The target is a nitroreductase family protein from Limosilactobacillus.

Target sequence: MALGKYSNHQLTVIQDPKTLKQIKNIYQAPTLIVVSSPDPGQLEFVDAGIIVHNMELAAENEGLAANYNMACLTSLPQAVVPAGMTPCFAVTLGHTKEKLTTRDIDIKRIPVNWIKEG

Starting binder: MSPENRTILVAARGALAALELRRRRRGDEDGDDDDDREFRRLIEAAERGEATDADYRRLRELL

The two are predicted to dock like this:
Amino acid sequence: MALGKYSNHQLTVIQDPKTLKQIKNIYQAPTLIVVSSPDPGQLEFVDAGIIVHNMELAAENEGLAANYNMACLTSLPQAVVPAGMTPCFAVTLGHTKEKLTTRDIDIKRIPVNWIKEG
Amino acid sequence: MSPENRTILVAARGALAALELRRRRRGDEDGDDDDDREFRRLIEAAERGEATDADYRRLRELL
Repeated sequence: MALGKYSNHQLTVIQDPKTLKQIKNIYQAPTLIVVSSPDPGQLEFVDAGIIVHNMELAAENEGLAANYNMACLTSLPQAVVPAGMTPCFAVTLGHTKEKLTTRDIDIKRIPVNWIKEG
Repeated sequence: MSPENRTILVAARGALAALELRRRRRGDEDGDDDDDREFRRLIEAAERGEATDADYRRLRELL
């Protein structure tokens, strides 16, 4: 059964300071949550994005800073990656410095085109 | 709310999203697992600010 129908994502919540110190690109966040899947294909990576986005929205609702993070995945210590799992995406929770003022981003609604019968 | 309880709620919401994605992809319609119903109920109570410390411990156990 190679179609990914029973792909099981796993969450790994990392709060141990010694472990967090080994992970790059988390900007001293006190908590990292990693979403992993066994042998992920395209669908599992898409689903990891959905899972992380749900966590980010929940964190915002609770007044907790949250940032999705892909850059940390290549520096995860082997010990925190569950056996047989591949990290897909992650989210940091807590302190993010300069988050509100570091970029001048021109925010626009995404373009929409319509394919309609005429 | 304590920082640990906020983390538990965030992780629980992620786990719930994962569960719902799996059910939709399988076409599972029954949703009758007692632990999953309890899990959803506890998350909803926590989001309303009505969850006790015992509720958060239970959420952690169900994760």

All structures and binding effects here were computed, and only experiments could confirm them.

## Design 1

With glutamate in place of Thr7 and leucine in place of Gly14, the binder was predicted to bind far worse. Both original residues, in its first helix, had only grazed the target, Gly14 near Leu11, Ile51 and Met55. The variant had no reliable pose, so crowding by leucine was only a guess.

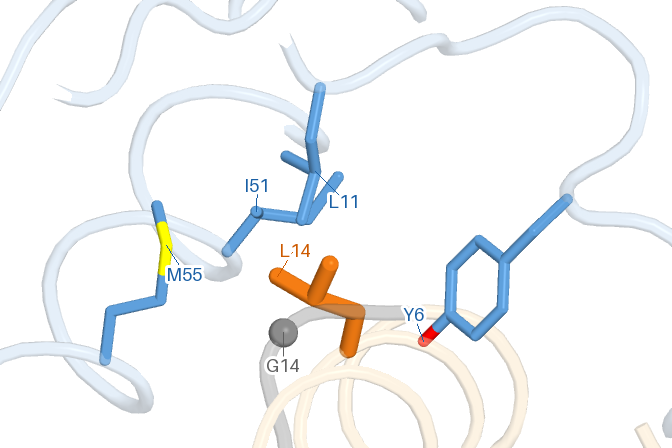
Leucine in place of Gly14 near target Leu11, Ile51 and Met55, with old side chains gray, new ones orange and target residues blue. In every panel, a dashed line is a polar contact in that particular model; the text follows the consensus of the predictions, so the two can differ.

## Design 2

Isoleucine in place of Ala11 and alanine in place of Gly14 yielded a weaker predicted grip than the current lead, still the starting binder. Light touches became packing, Ile11 against target Val13 and Ala14 against Met55. These gains did not explain the decline, though extra bulk may have hindered the helix from seating.

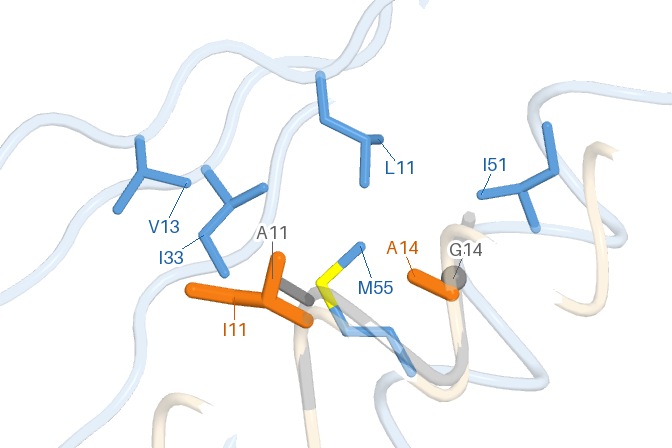
The Ala11 and Gly14 swaps near target Val13 and Met55.

## Design 3

With isoleucine in place of Val10 and tyrosine in place of Ala17, the complex was predicted to form far less readily. Ile10 kept valine's partners on the target. Tyr17 added Ile50 to alanine's Ile51 and Asn54, but binder Ala18 lost Ile51 and Leu21 lost Ile50, suggesting that the ring displaced its neighbors.

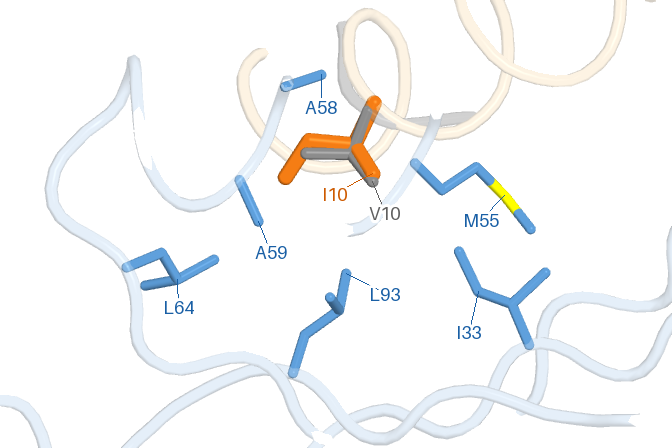
Isoleucine in place of Val10 among target Met55, Ala58, Ala59 and Leu93.

## Design 4

Given glutamate in place of Arg26 and proline in place of Asp33, computed affinity stayed about level with the current lead. Arg26 had rested against target Tyr6, which glutamate only brushed, so that contact seemed dispensable. Loop position 33 made no lasting contact either way.

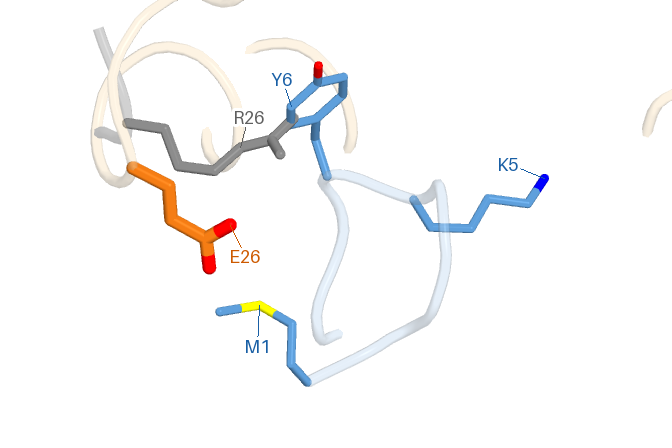
Glutamate in place of Arg26 near target Tyr6.

## Design 5

With histidine in place of both Arg13 and Arg25, the binder was expected to bind about as tightly. His13 still lay against target Ala58. His25 kept Leu43 and traded the salt bridge with Asp47 for a hydrogen bond and packing, which may have compensated.

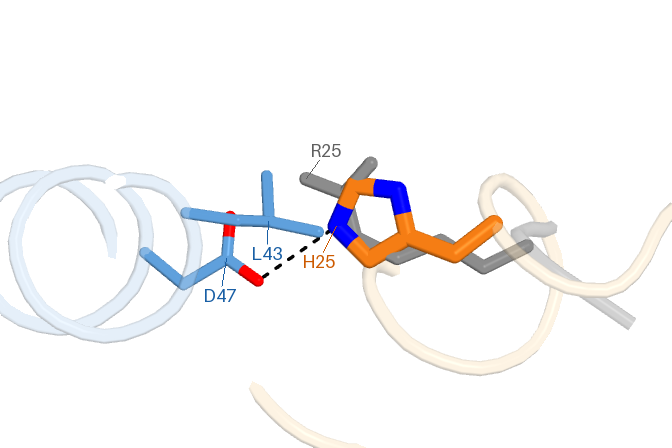
Histidine in place of Arg25 beside target Leu43 and Asp47.

## Design 6

The variant with glutamine in place of Arg13 and arginine in place of Leu21 was predicted to bind worse. Gln13 retained target Ala58. Arg21 gained a salt bridge to Asp47 and kept Ile50 but lost Ile51, possibly a poor exchange for leucine's nonpolar cover.

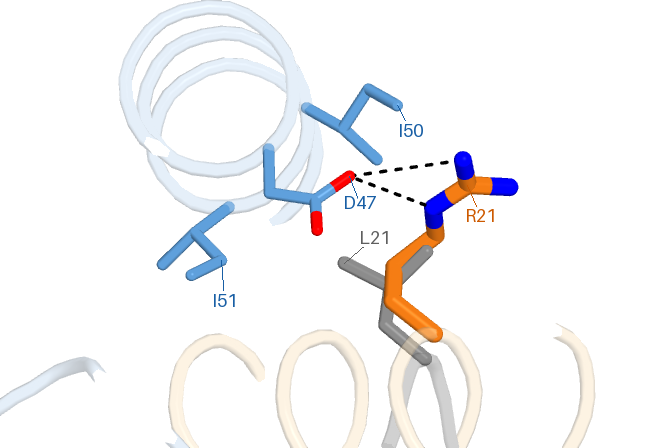
Arginine in place of Leu21 beside target Asp47, Ile50 and Ile51.

## Design 7

Lysine in place of Leu9 and leucine in place of Val10 gave a looser modelled grip than the current lead. Lys9 added a salt bridge to target Glu62, while Leu10 kept Ala58, Ala59 and Leu93 but lost Met55. Leucine branches farther from the backbone than valine and may have fitted this hydrophobic patch poorly.

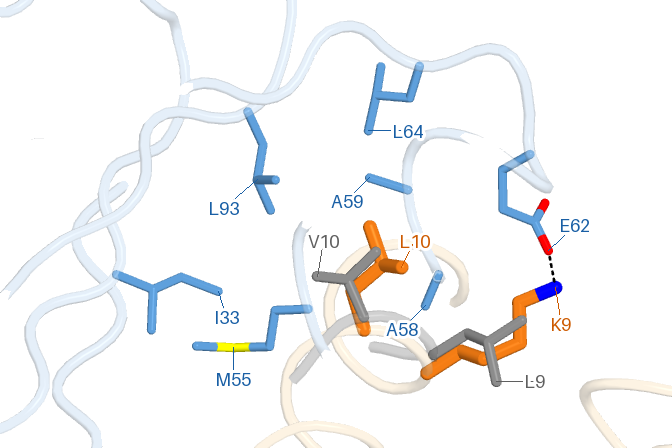
The Leu9 and Val10 swaps near target Met55, Glu62 and Leu93.

## Design 8

With leucine in place of Met1 and phenylalanine in place of Leu21, the complex was predicted to form less readily. Position 1 still only skimmed target Glu62, and Phe21 kept Asp47, Ile50 and Ile51. Packing even grew elsewhere, leaving the decline unexplained.

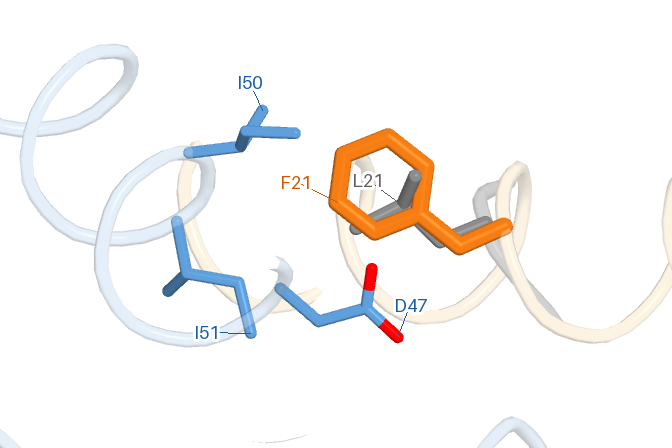
Phenylalanine in place of Leu21 beside target Asp47, Ile50 and Ile51.

## Design 9

With leucine in place of Gly14 and isoleucine in place of Arg25, predicted affinity sank far below the current lead. No dependable pose emerged. Isoleucine could not reproduce arginine's salt bridge to target Asp47, but Leu14 was shared with design 1, strengthening the suspicion that this position lacked room.

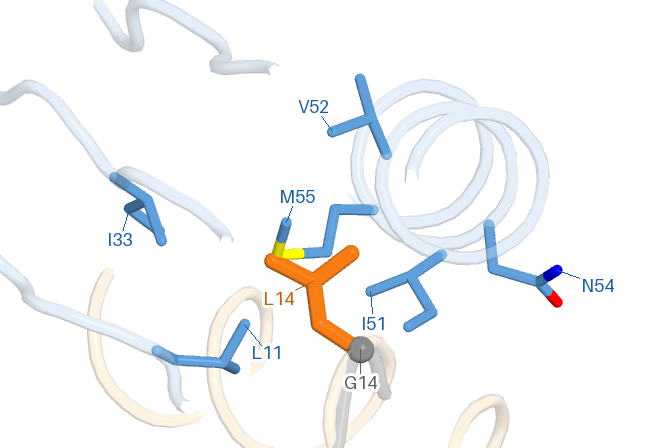
Leucine in place of Gly14, laid onto the earlier design's pose, near target Leu11, Ile51 and Met55.

## Design 10

With isoleucine in place of Val10 and arginine in place of Ala15, the binder was expected to bind more tightly, and became the current lead. Ile10 kept target Met55, Ala58, Ala59 and Leu93, perhaps filling that patch more fully. Arg15, like alanine, hardly reached Leu11, while binder Arg6 gained packing on Leu64. Neither swap could be credited alone, but Tyr17 now looked the likelier problem in design 3.

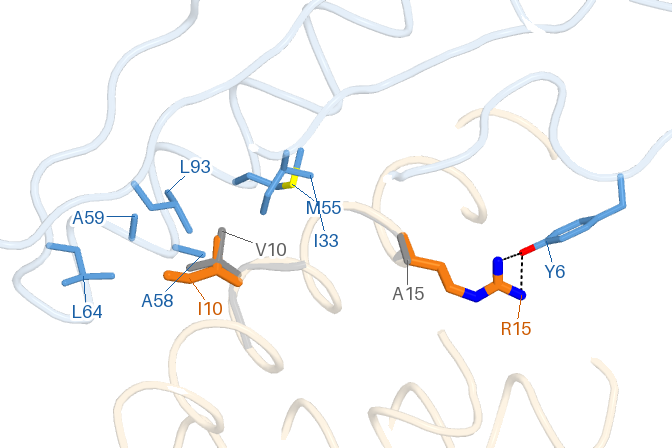
The Val10 and Ala15 swaps, with target Tyr6, Met55, Ala58, Ala59 and Leu93.

## Design 11

The variant with glutamate in place of Pro3 and isoleucine in place of Thr7 was predicted to bind better, and both swaps were carried forward. Proline had made no steady contact, whereas Glu3 hydrogen-bonded to target His95 and Thr96. Ile7 turned threonine's glancing contacts into packing against Leu93, plausibly extending the hydrophobic patch. Binder Arg6 also gained a hydrogen bond to the Glu62 backbone.

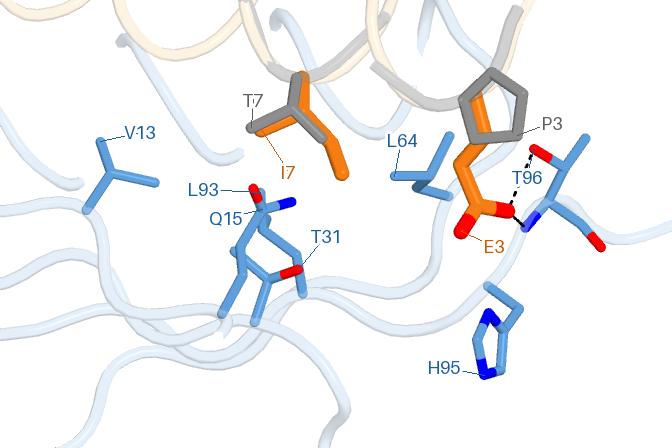
The Pro3 and Thr7 swaps near target Leu93, His95 and Thr96.

## Design 12

Threonine in place of Ile7 and glutamate in place of Leu9 yielded a far weaker predicted grip than the current lead. Thr7 traded packing on target Leu93 for a hydrogen bond to Gln15. Glu9 brought negative charge close to Glu62, where leucine had packed, and likely repelled it. Binder Arg6 lost its salt bridge to Glu62, and Glu3 its bonds to Thr96.

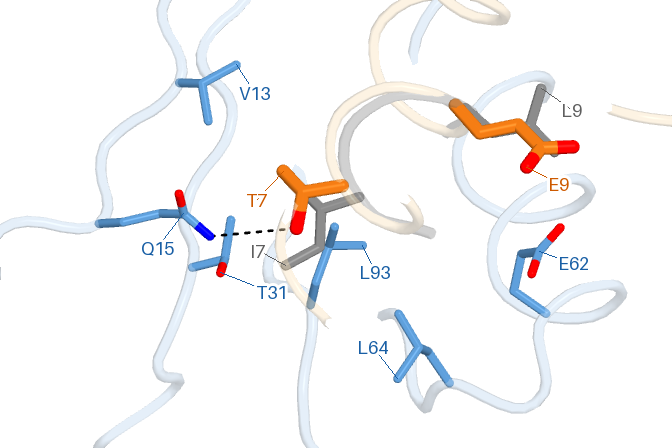
The Ile7 and Leu9 swaps near target Gln15, Glu62 and Leu93.

## Design 13

With aspartate in place of Glu3 and valine in place of Ile10, the complex was predicted to form about as readily, and the current lead stayed. The shorter Asp3 lost target His95 and Thr96, Val10 lost only Glu62, and binder Arg6's salt bridge disappeared. These contacts apparently mattered little, hinting that Ile7 had contributed more to design 11.

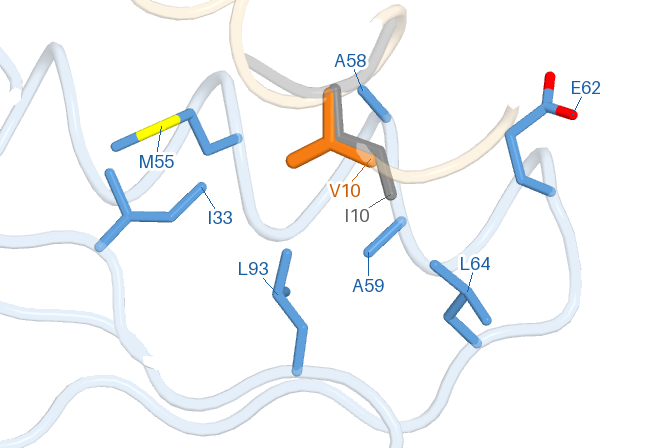
Valine in place of Ile10 near target Met55, Glu62 and Leu93.

## Design 14

With proline in place of Asp33 and valine in place of Asp36, modelled affinity rose, making this the current lead. Neither aspartate had held the target, but Pro33 in the loop and Val36 in the second helix both packed against Tyr6, whose ring suits nonpolar neighbors. Binder Arg15 and Leu19 also gained target Leu3. Pro33 had made no such contact in design 4, so it may have needed Val36 or the intervening swaps.

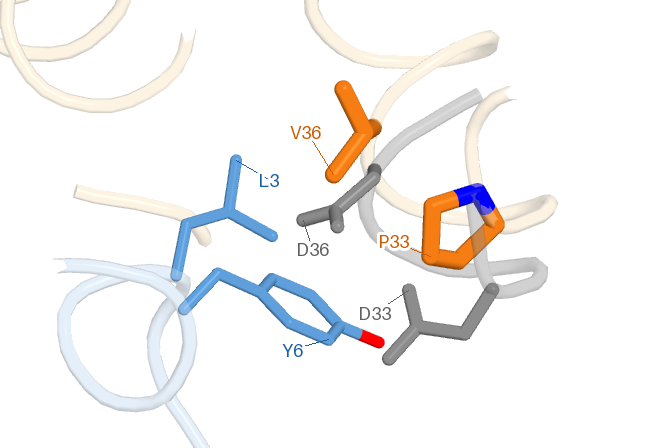
The Asp33 and Asp36 swaps beside target Leu3 and Tyr6.

## Design 15

With glutamine in place of Leu19 and alanine in place of Leu63, the binder was expected to bind less tightly. Gln19 kept target Tyr6 but lost Leu3, while terminal position 63 remained marginal. Binder Arg15's packing and Leu62's backbone hydrogen bond with Leu3 also vanished, suggesting that the hold on this segment had loosened.

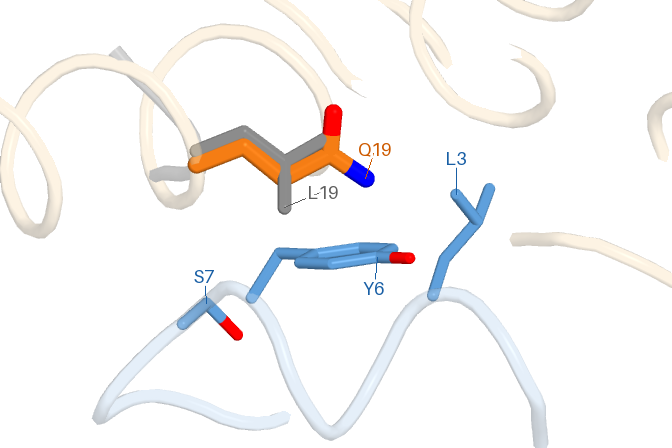
Glutamine in place of Leu19 near target Leu3 and Tyr6.

## Design 16

The variant with leucine in place of Ile7 and asparagine in place of Leu62 was predicted to bind worse. Leu7 kept target Thr31 but left Leu93 for Val13 and Gln15. Asn62, in the third helix, still touched Leu3 but lost the backbone hydrogen bond. Either swap could have been responsible.

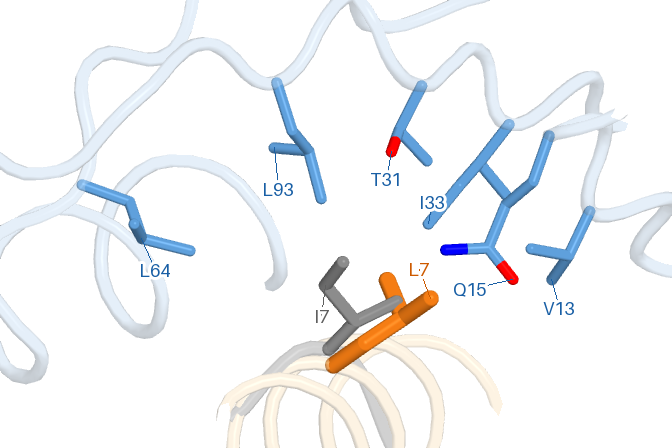
Leucine in place of Ile7 near target Val13, Gln15, Thr31 and Leu93.

## Final design

Design 14 was best overall, predicted to bind far better than the start, with a confidently modelled interface. It carried Glu3, Ile7, Ile10, Arg15, Pro33 and Val36.

Final sequence: MSEENRIILIAARGRLAALELRRRRRGDEDGDPDDVREFRRLIEAAERGEATDADYRRLRELL

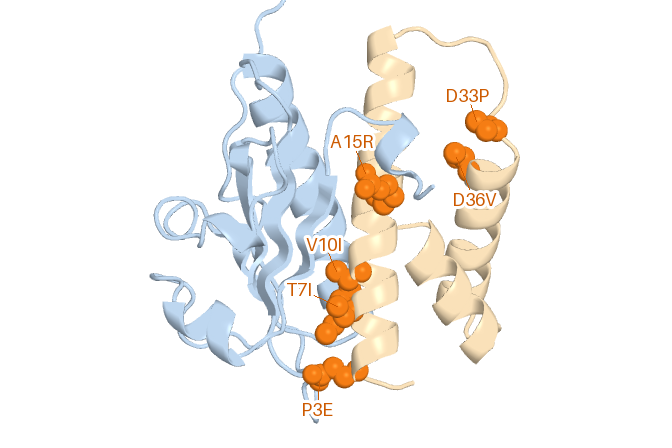
The final complex, target pale blue and binder pale orange, with side chains differing from the start as orange spheres.

## What the target wants

Although swaps were always paired, the predictions favored a closely fitting, largely nonpolar first helix: isoleucine at 7 against target Leu93, isoleucine or valine at 10 against Met55, Ala58 and Ala59, and leucine at 21 over Ile50 and Ile51. They favored keeping Ala11, Gly14 and Ala17 small. Around target Leu3 and Tyr6, they favored nonpolar binder residues Leu19, Pro33, Val36 and Leu62.

At the polar edges, arginine or histidine at 25 suited target Asp47, while binder positions 3 and 26 seemed tolerant. The predictions argued against bulk at 14 or 17, negative charge at 9 beside target Glu62, and giving up hydrophobic packing for a new salt bridge or hydrogen bond.